Scientist: This site on a bacterial DUF2442 domain-containing protein mixes hydrophobic side chains with acidic ones. How does a minibinder cover the greasy surface while accommodating the charges?

The target is: MLHIKSAEYVVDYKIWVAFDDGTSGEVDLDGVLSGPVFEPLKDIAVFRKVSVDPELETVVWPNGADLAPEFLKGLHNEQMQQVPKMHG

The starting binder is: NQQQQEILDMIYPILMKYRKNKEIRFLQNYLYNMFYKLEKATEEKIEKAKEVAEEFYESVEEFKEENEEDEELQEDLEEMLEDIEELKELIQ

Computed backbone of the complex, before any changes:
């Protein structure tokens, strides 16, 4: 089962997440957060306080909102496909 | 739970059909989050899975109201609501 090892605020509605499978990357949450639990996260002062709950092993915010690691991984992968190719 | 998994297998294809829509994409978080909490398998996490299922249902209803003009989407979302309702009954 995929877990989040660390997370931090980057800018705007972007966070950086590290997964326990050894991968990491930026996830843009702009325009996707909805519903009563996630609406308060539109306030940047709240959004930037993202952390990893050591018991849940995923990202959480001070109001109790959390996101599934597999959702974050899938969203990250899709967003990397929408960015111009990087040469390695 | 086998019955829960079968219902989720009916929901997932609908979510993937519309995966380019950011709001529908976010509905996937409710599905994954419900599973995530059920797999952590404590009594507290089971109660949180029930809460996620309620939020999932409500979010789909709100999305239906915002997109009344798309008939195919409306039919798919109604099917999803029925599937979520069955999941909510099984979790309880």
């Amino acid at each position: 089962m995929l877990h989040i090892k660390s997370a931090e605020y980057v800018v705007d509605y972007k966070i950086w997440v590290a997964f326990d499978d050894g991968t990491s990357g930026e996830v843009d949450l702009d325009g996707v957060l909805s519903g009563p639990v996630f609406e308060p996260l539109k306030d940047i002062a709240v959004f930037r306080k993202v952390s990893v709950d050591p018991e849940l092993e995923t990202v959480v915010w001070p109001n109790g909102a959390d996101l599934a690691p597999e959702f974050l991984k899938g969203l990250h992968n899709e967003q990397m496909q929408q960015v111009p190719k990087m040469h390695g | 739970n086998q019955q829960q998994q079968e219902i989720l297998d009916m929901i997932y294809p609908i979510l993937m059909k519309y995966r380019k829509n950011k709001e529908i994409r976010f509905l996937q978080n409710y599905l994954y989050n419900m599973f995530y909490k059920l797999e952590k398998a404590t009594e507290e996490k089971i109660e949180k899975a029930k809460e996620v299922a309620e939020e999932f249902y409500e979010s789909v209803e709100e999305f239906k109201e915002e997109n009344e003009e798309d008939e195919e989407l409306q039919e798919d979302l109604e099917e999803m609501l029925e599937d979520i309702e069955e999941l909510k009954e099984l979790i309880q």

Colleague: Every structure and binding effect here is inferred by computation, not observed.

Scientist: In the binder's second helix, Phe26 rests against target Val32, Leu33, Phe38, Leu67 and Phe71, and Tyr32 against target Glu70 and Phe71. How does Phe26Glu with Tyr32Arg affect the bound state?

Colleague: It is predicted to be destabilised, with no reliable pose. Putting charges against largely hydrophobic surface is probably costly, though neither replacement can be blamed individually.

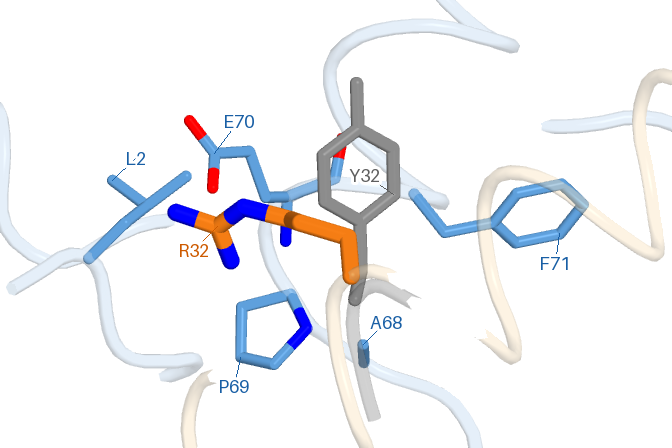
Tyr32Arg overlaid on the earlier pose near target Glu70 and Phe71, with the old side chain gray, the new orange and target residues blue. These views use one predicted model apiece and draw its polar contacts as dashes; the text goes by what most predictions agree on, which may be fewer bonds.

Scientist: Binder Asn29 touches target Leu67 and Phe71 and hydrogen-bonds to the Ala68 backbone. How does Asn29Phe compare with the running best, still the starting design?

Colleague: It is predicted to bind worse, and its placement is uncertain. Phenylalanine cannot make that hydrogen bond and may be too bulky.

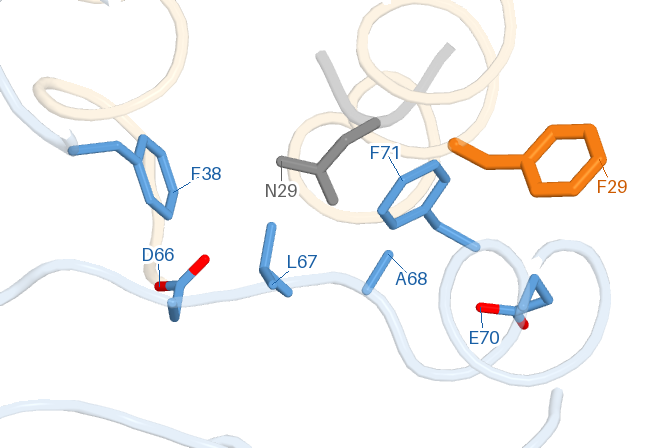
Asn29Phe beside target Leu67, Ala68 and Phe71.

Scientist: At those same hydrophobic contacts, what would you expect from Phe26Met with Asn29Tyr?

Colleague: Probably weaker binding. No clear pose emerges. A ring at 29 may again crowd the site, but the loss of Phe26 could also contribute.

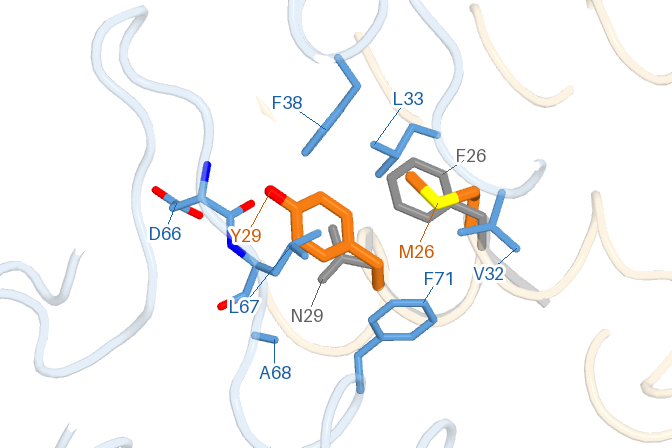
Phe26Met and Asn29Tyr overlaid on the earlier pose near target Val32, Phe38, Leu67 and Phe71.

Scientist: Lys40, in a binder loop, lies against target Met1 and Leu56. Does Lys40Asn make the binder stick better?

Colleague: No, predicted binding is worse, with the geometry unresolved. Asparagine may be too short to cover what lysine's hydrocarbon stem reaches.

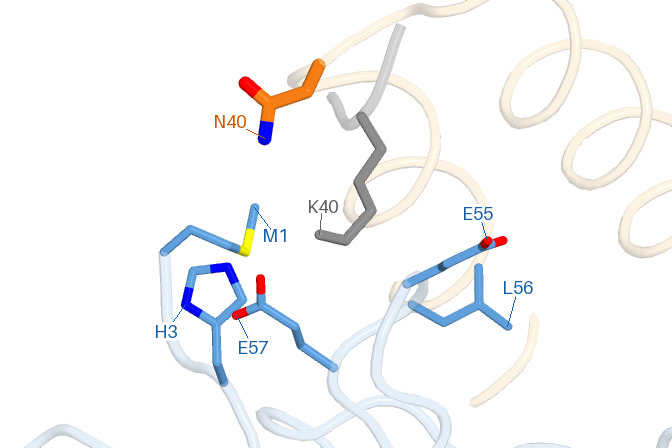
Lys40Asn near target Met1, Leu56 and Glu57.

Scientist: Binder Glu44, in that loop, sits near the like-charged target Glu55, while Glu62 in the third helix has no steady target contact. Does Glu44Lys with Glu62Lys keep, gain or lose binding?

Colleague: It is expected to gain, and both replacements carry forward. Lys44 forms a salt bridge with target Asp53 and touches Leu56, while Lys62 finds no steady partner. Binder Lys48 gains a salt bridge to target Asp66 and a hydrogen bond to the Gly64 backbone, although binder Phe26 leaves target Leu33, Phe38 and Leu67. Turning repulsion into attraction at 44 is a plausible cause, but it is not isolated.

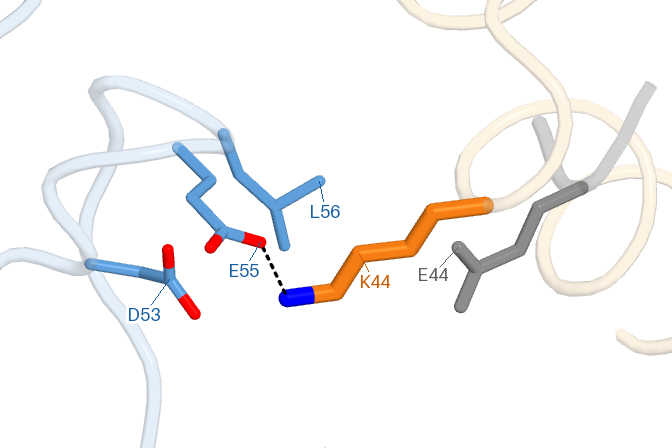
Glu44Lys near target Asp53, Glu55 and Leu56.

Scientist: In the binder's second helix, Arg25 pairs with target Glu78, and Lys37 with target Asp66. What is the impact of Arg25Phe with Lys37Arg?

Colleague: The modelled complex is greatly destabilised and has no dependable pose. Phenylalanine cannot keep a salt bridge and arginine reshapes a charged tip, but this mutant cannot separate their effects.

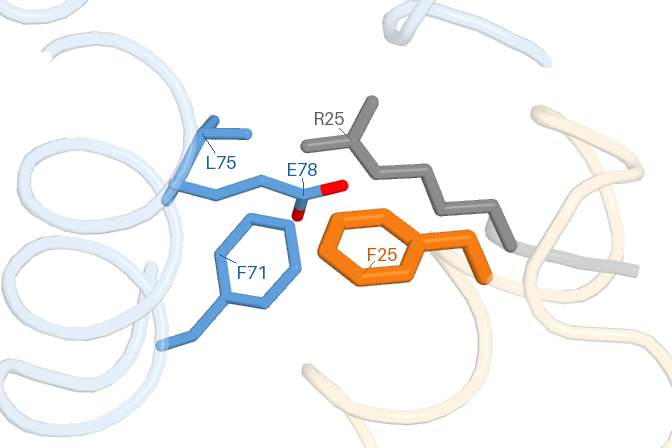
Arg25Phe near target Phe71, Leu75 and Glu78.

Scientist: Binder Phe26 now touches target Gly31, Val32 and Ser34, and binder Asn33 hydrogen-bonds to the side chain and backbone of target Asp66. How does Phe26Asn with Asn33Tyr compare with the running best?

Colleague: It is computed to bind far worse, and cannot be placed reliably. Shrinking 26 may sacrifice packing, while tyrosine is unlikely to reproduce asparagine's close hydrogen bonds. Either could be responsible.

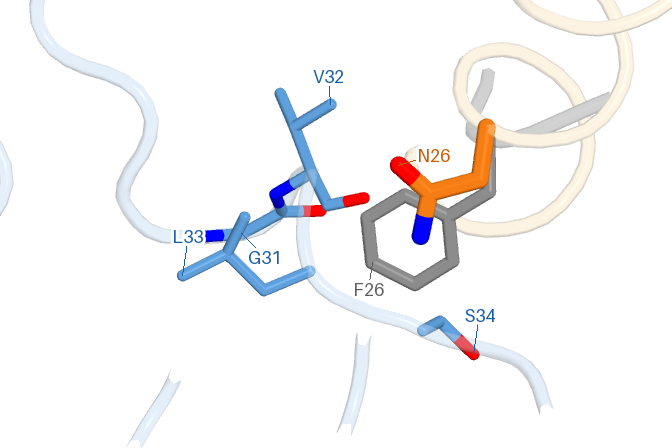
Phe26Asn overlaid on the earlier pose near target Gly31, Val32 and Ser34.

Scientist: Binder Tyr36 nestles among target Met1, His3, Thr58 and Pro69, hydrogen-bonding to His3 and the Leu56 and Glu57 backbones. Binder Lys44 holds target Asp53 and Leu56. What should Tyr36Arg with Lys44Glu do to binding?

Colleague: The prediction is a large weakening, with no settled pose. Arginine probably fits the ring's niche poorly, and glutamate returns negative charge to an acidic patch. Their shares are unknown.

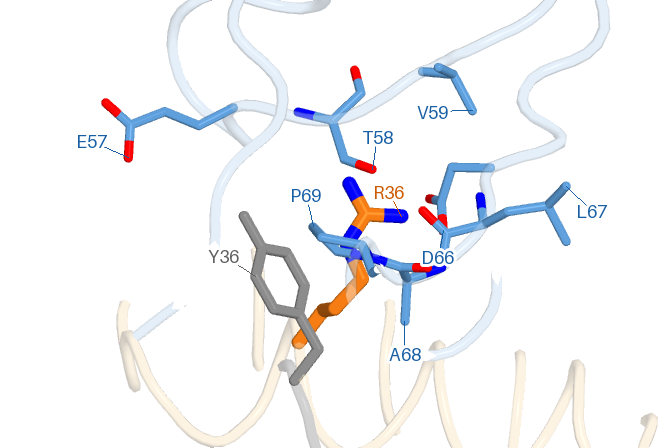
Tyr36Arg overlaid on the earlier pose near target Glu57, Thr58 and Pro69.

Scientist: Neither Arg19 in the binder's first helix nor Phe35 in its second touches the target steadily. Does Arg19His with Phe35Ile help it stick?

Colleague: Yes, predicted binding improves, and both join the running best. Neither new residue makes steady target contact. Binder Lys40 gains packing against target Met1, Leu56 and Glu57, while binder Lys44 loses its contacts and Lys48 its hydrogen bond. These shifts do not clearly explain the gain.

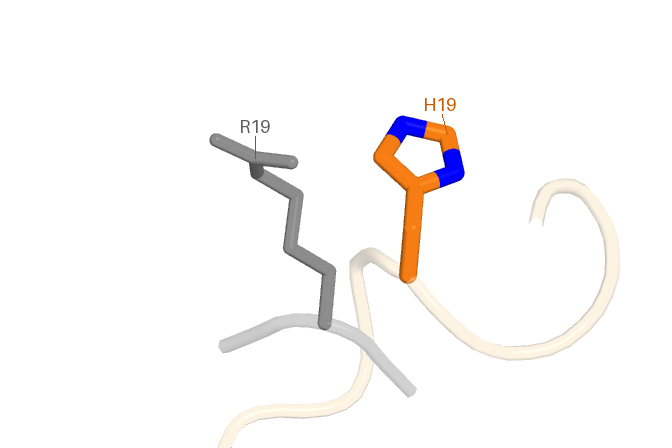
Arg19His, with the old binder overlaid on the new pose and no target residue near enough to draw.

Scientist: Binder Arg25 still pairs with target Glu78. Is Arg25Phe alone expected to keep, gain or lose binding?

Colleague: It is expected to gain, and is carried forward. Phe25 lies against target Phe71 and Leu75, while binder Lys22 takes over the salt bridge to Glu78. The ring apparently covers hydrophobic helix surface without leaving that acid unpaired. The earlier loss may therefore reflect Lys37Arg or the different background.

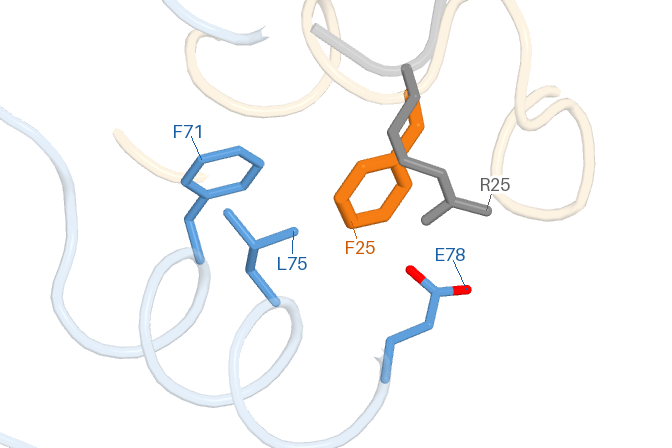
Arg25Phe beside target Phe71, Leu75 and Glu78.

Scientist: Binder Lys37 touches target Leu56 and bridges to Asp66. How would you characterise the effect of Lys37Arg alone?

Colleague: The computed bound state is destabilised. Yet Arg37 keeps both contacts, binder Tyr30 gains a hydrogen bond to the target Ser34 backbone, and binder Lys62 pairs with target Glu39. The contacts leave this loss unexplained.

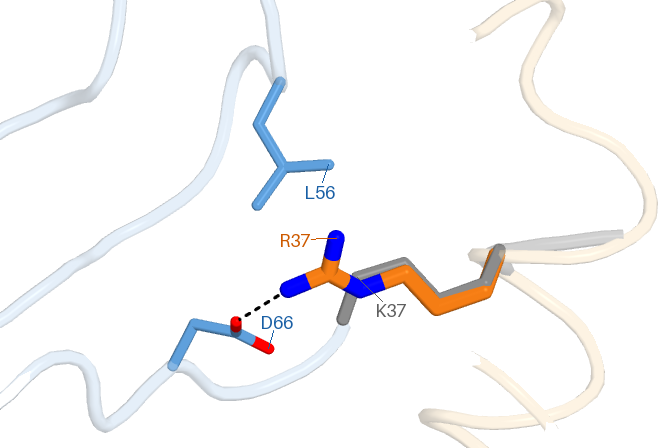
Lys37Arg near target Leu56 and Asp66.

Scientist: Glu39, in the binder's second helix, leans on target Met1. How does Glu39Asp compare with the running best?

Colleague: It is predicted to bind far worse, with no trustworthy pose. The charge is unchanged, so shorter reach or aspartate's poorer helix-forming tendency may be the cause.

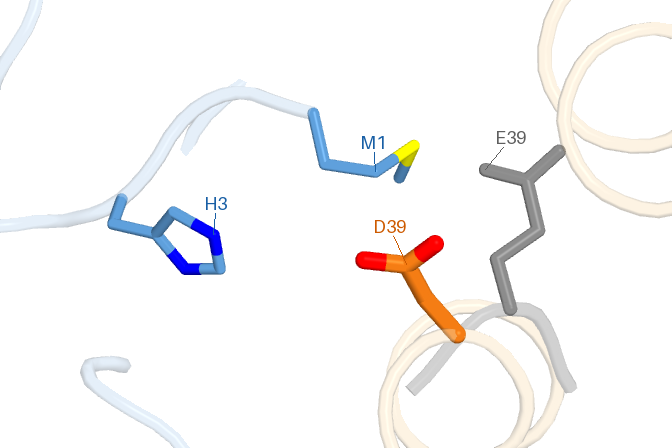
Glu39Asp near target Met1 and His3.

Scientist: Gln28, in the same binder helix, only grazes target Phe71. What would Gln28Phe do, if anything?

Colleague: It is expected to weaken binding greatly. The mutant's position is uncertain, and so faint an original contact does not account for the loss.

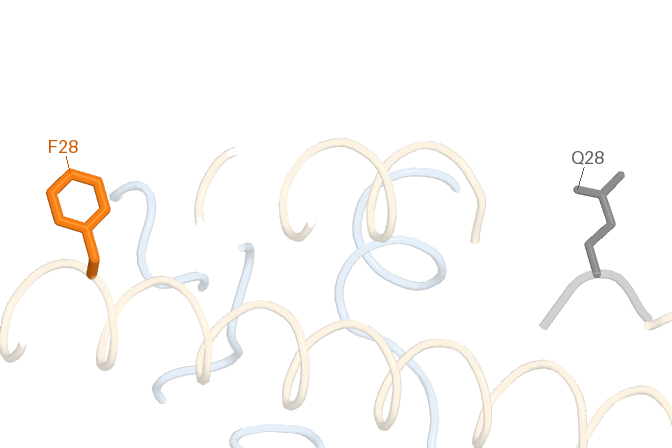
Gln28Phe overlaid on the earlier pose, with no target residue near enough to draw.

Scientist: Binder Asn29 now sits against target Phe38, Leu67 and Phe71. Does Asn29Tyr alone improve the grip?

Colleague: No, modelled binding is far worse, without a convincing pose. Every mutant with a ring here loses, suggesting limited room despite the hydrophobic neighbours.

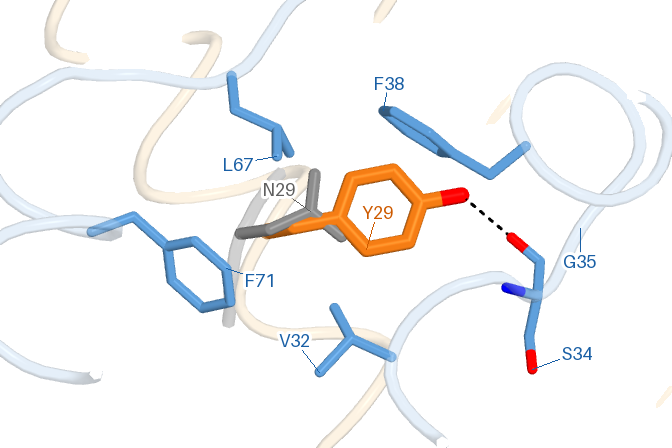
Asn29Tyr among target Phe38, Leu67 and Phe71.

Scientist: Binder Gln28 brushes target Phe71, while binder Lys40 touches target Met1, Leu56 and Glu57, forming a salt bridge with the last. Does Gln28Phe with Lys40Glu keep, gain or lose binding?

Colleague: A large loss is predicted, and the arrangement is unresolved. Glutamate would plausibly repel target Glu57, but Gln28Phe alone already loses heavily, so the charge reversal's cost is unknown.

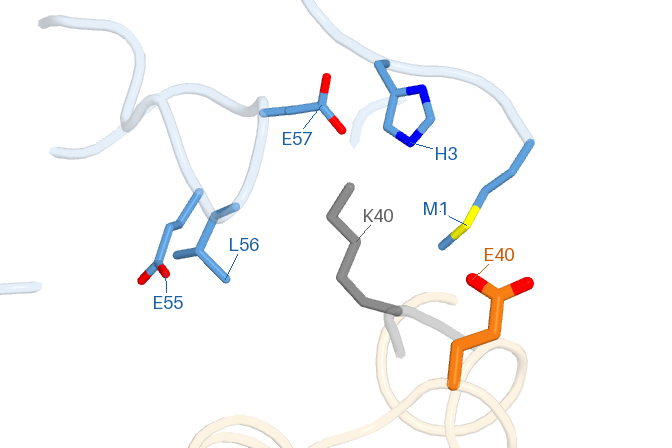
Lys40Glu overlaid on the earlier pose near target Met1, Leu56 and Glu57.

Scientist: Binder Lys37 contacts target Leu56 and Asp66, and Glu55 in the binder's third helix touches target Val37. What does Lys37Arg with Glu55Asn do to the bound state?

Colleague: It is strongly destabilised in the prediction, with no assured pose. Lys37Arg is unfavourable alone, and shortening 55 may add to that by reducing contact with Val37.

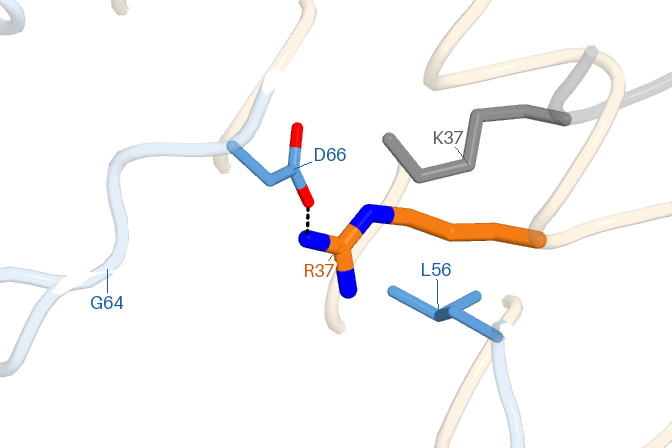
Lys37Arg near target Leu56, Gly64 and Asp66.

Scientist: Which design is best overall?

Colleague: The one carrying Arg19His, Arg25Phe, Phe35Ile, Glu44Lys and Glu62Lys. It is predicted to bind far better than the start, with a confidently modelled interface.

Its sequence is: NQQQQEILDMIYPILMKYHKNKEIFFLQNYLYNMIYKLEKATEKKIEKAKEVAEEFYESVEKFKEENEEDEELQEDLEEMLEDIEELKELIQ

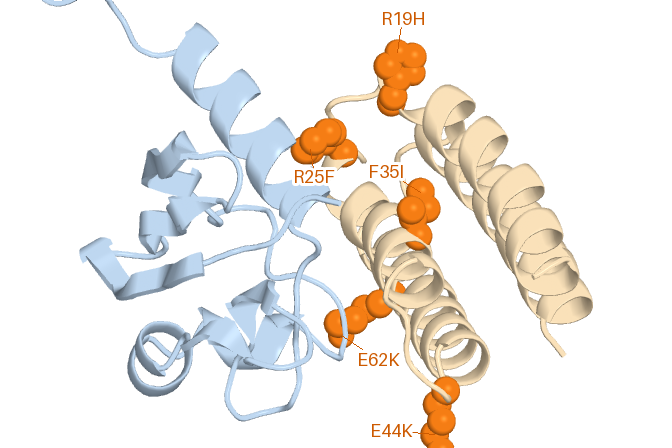
The final complex, with the target pale blue, the binder pale orange and side chains that differ from the start as orange spheres.

Scientist: What does this target want from a binder?

Colleague: The predictions favour an interface carried by the binder's second helix. At one end, Phe25 covers target Phe71 and Leu75, with binder Lys22 pairing with target Glu78. Binder Phe26, Tyr30, Tyr32 and Tyr36 supply further aromatic packing, though none is varied alone. Compact asparagines suit 29, against target Phe38, Leu67 and Phe71, and apparently 33, which hydrogen-bonds to target Asp66.

At the other end, they favour lysines at binder 37 and 40, whose stems touch target Leu56 while their charges meet target Asp66 and Glu57, and glutamate at binder 39 against target Met1. Lysine at 44 may also help, although its salt bridge does not persist.

They disfavour rings at binder 28 and 29, shorter side chains at 39 and 40, arginine at 37, and probably negative charge facing the acidic stretch around target Glu55. Even replacements that preserve charge can cost predicted binding here.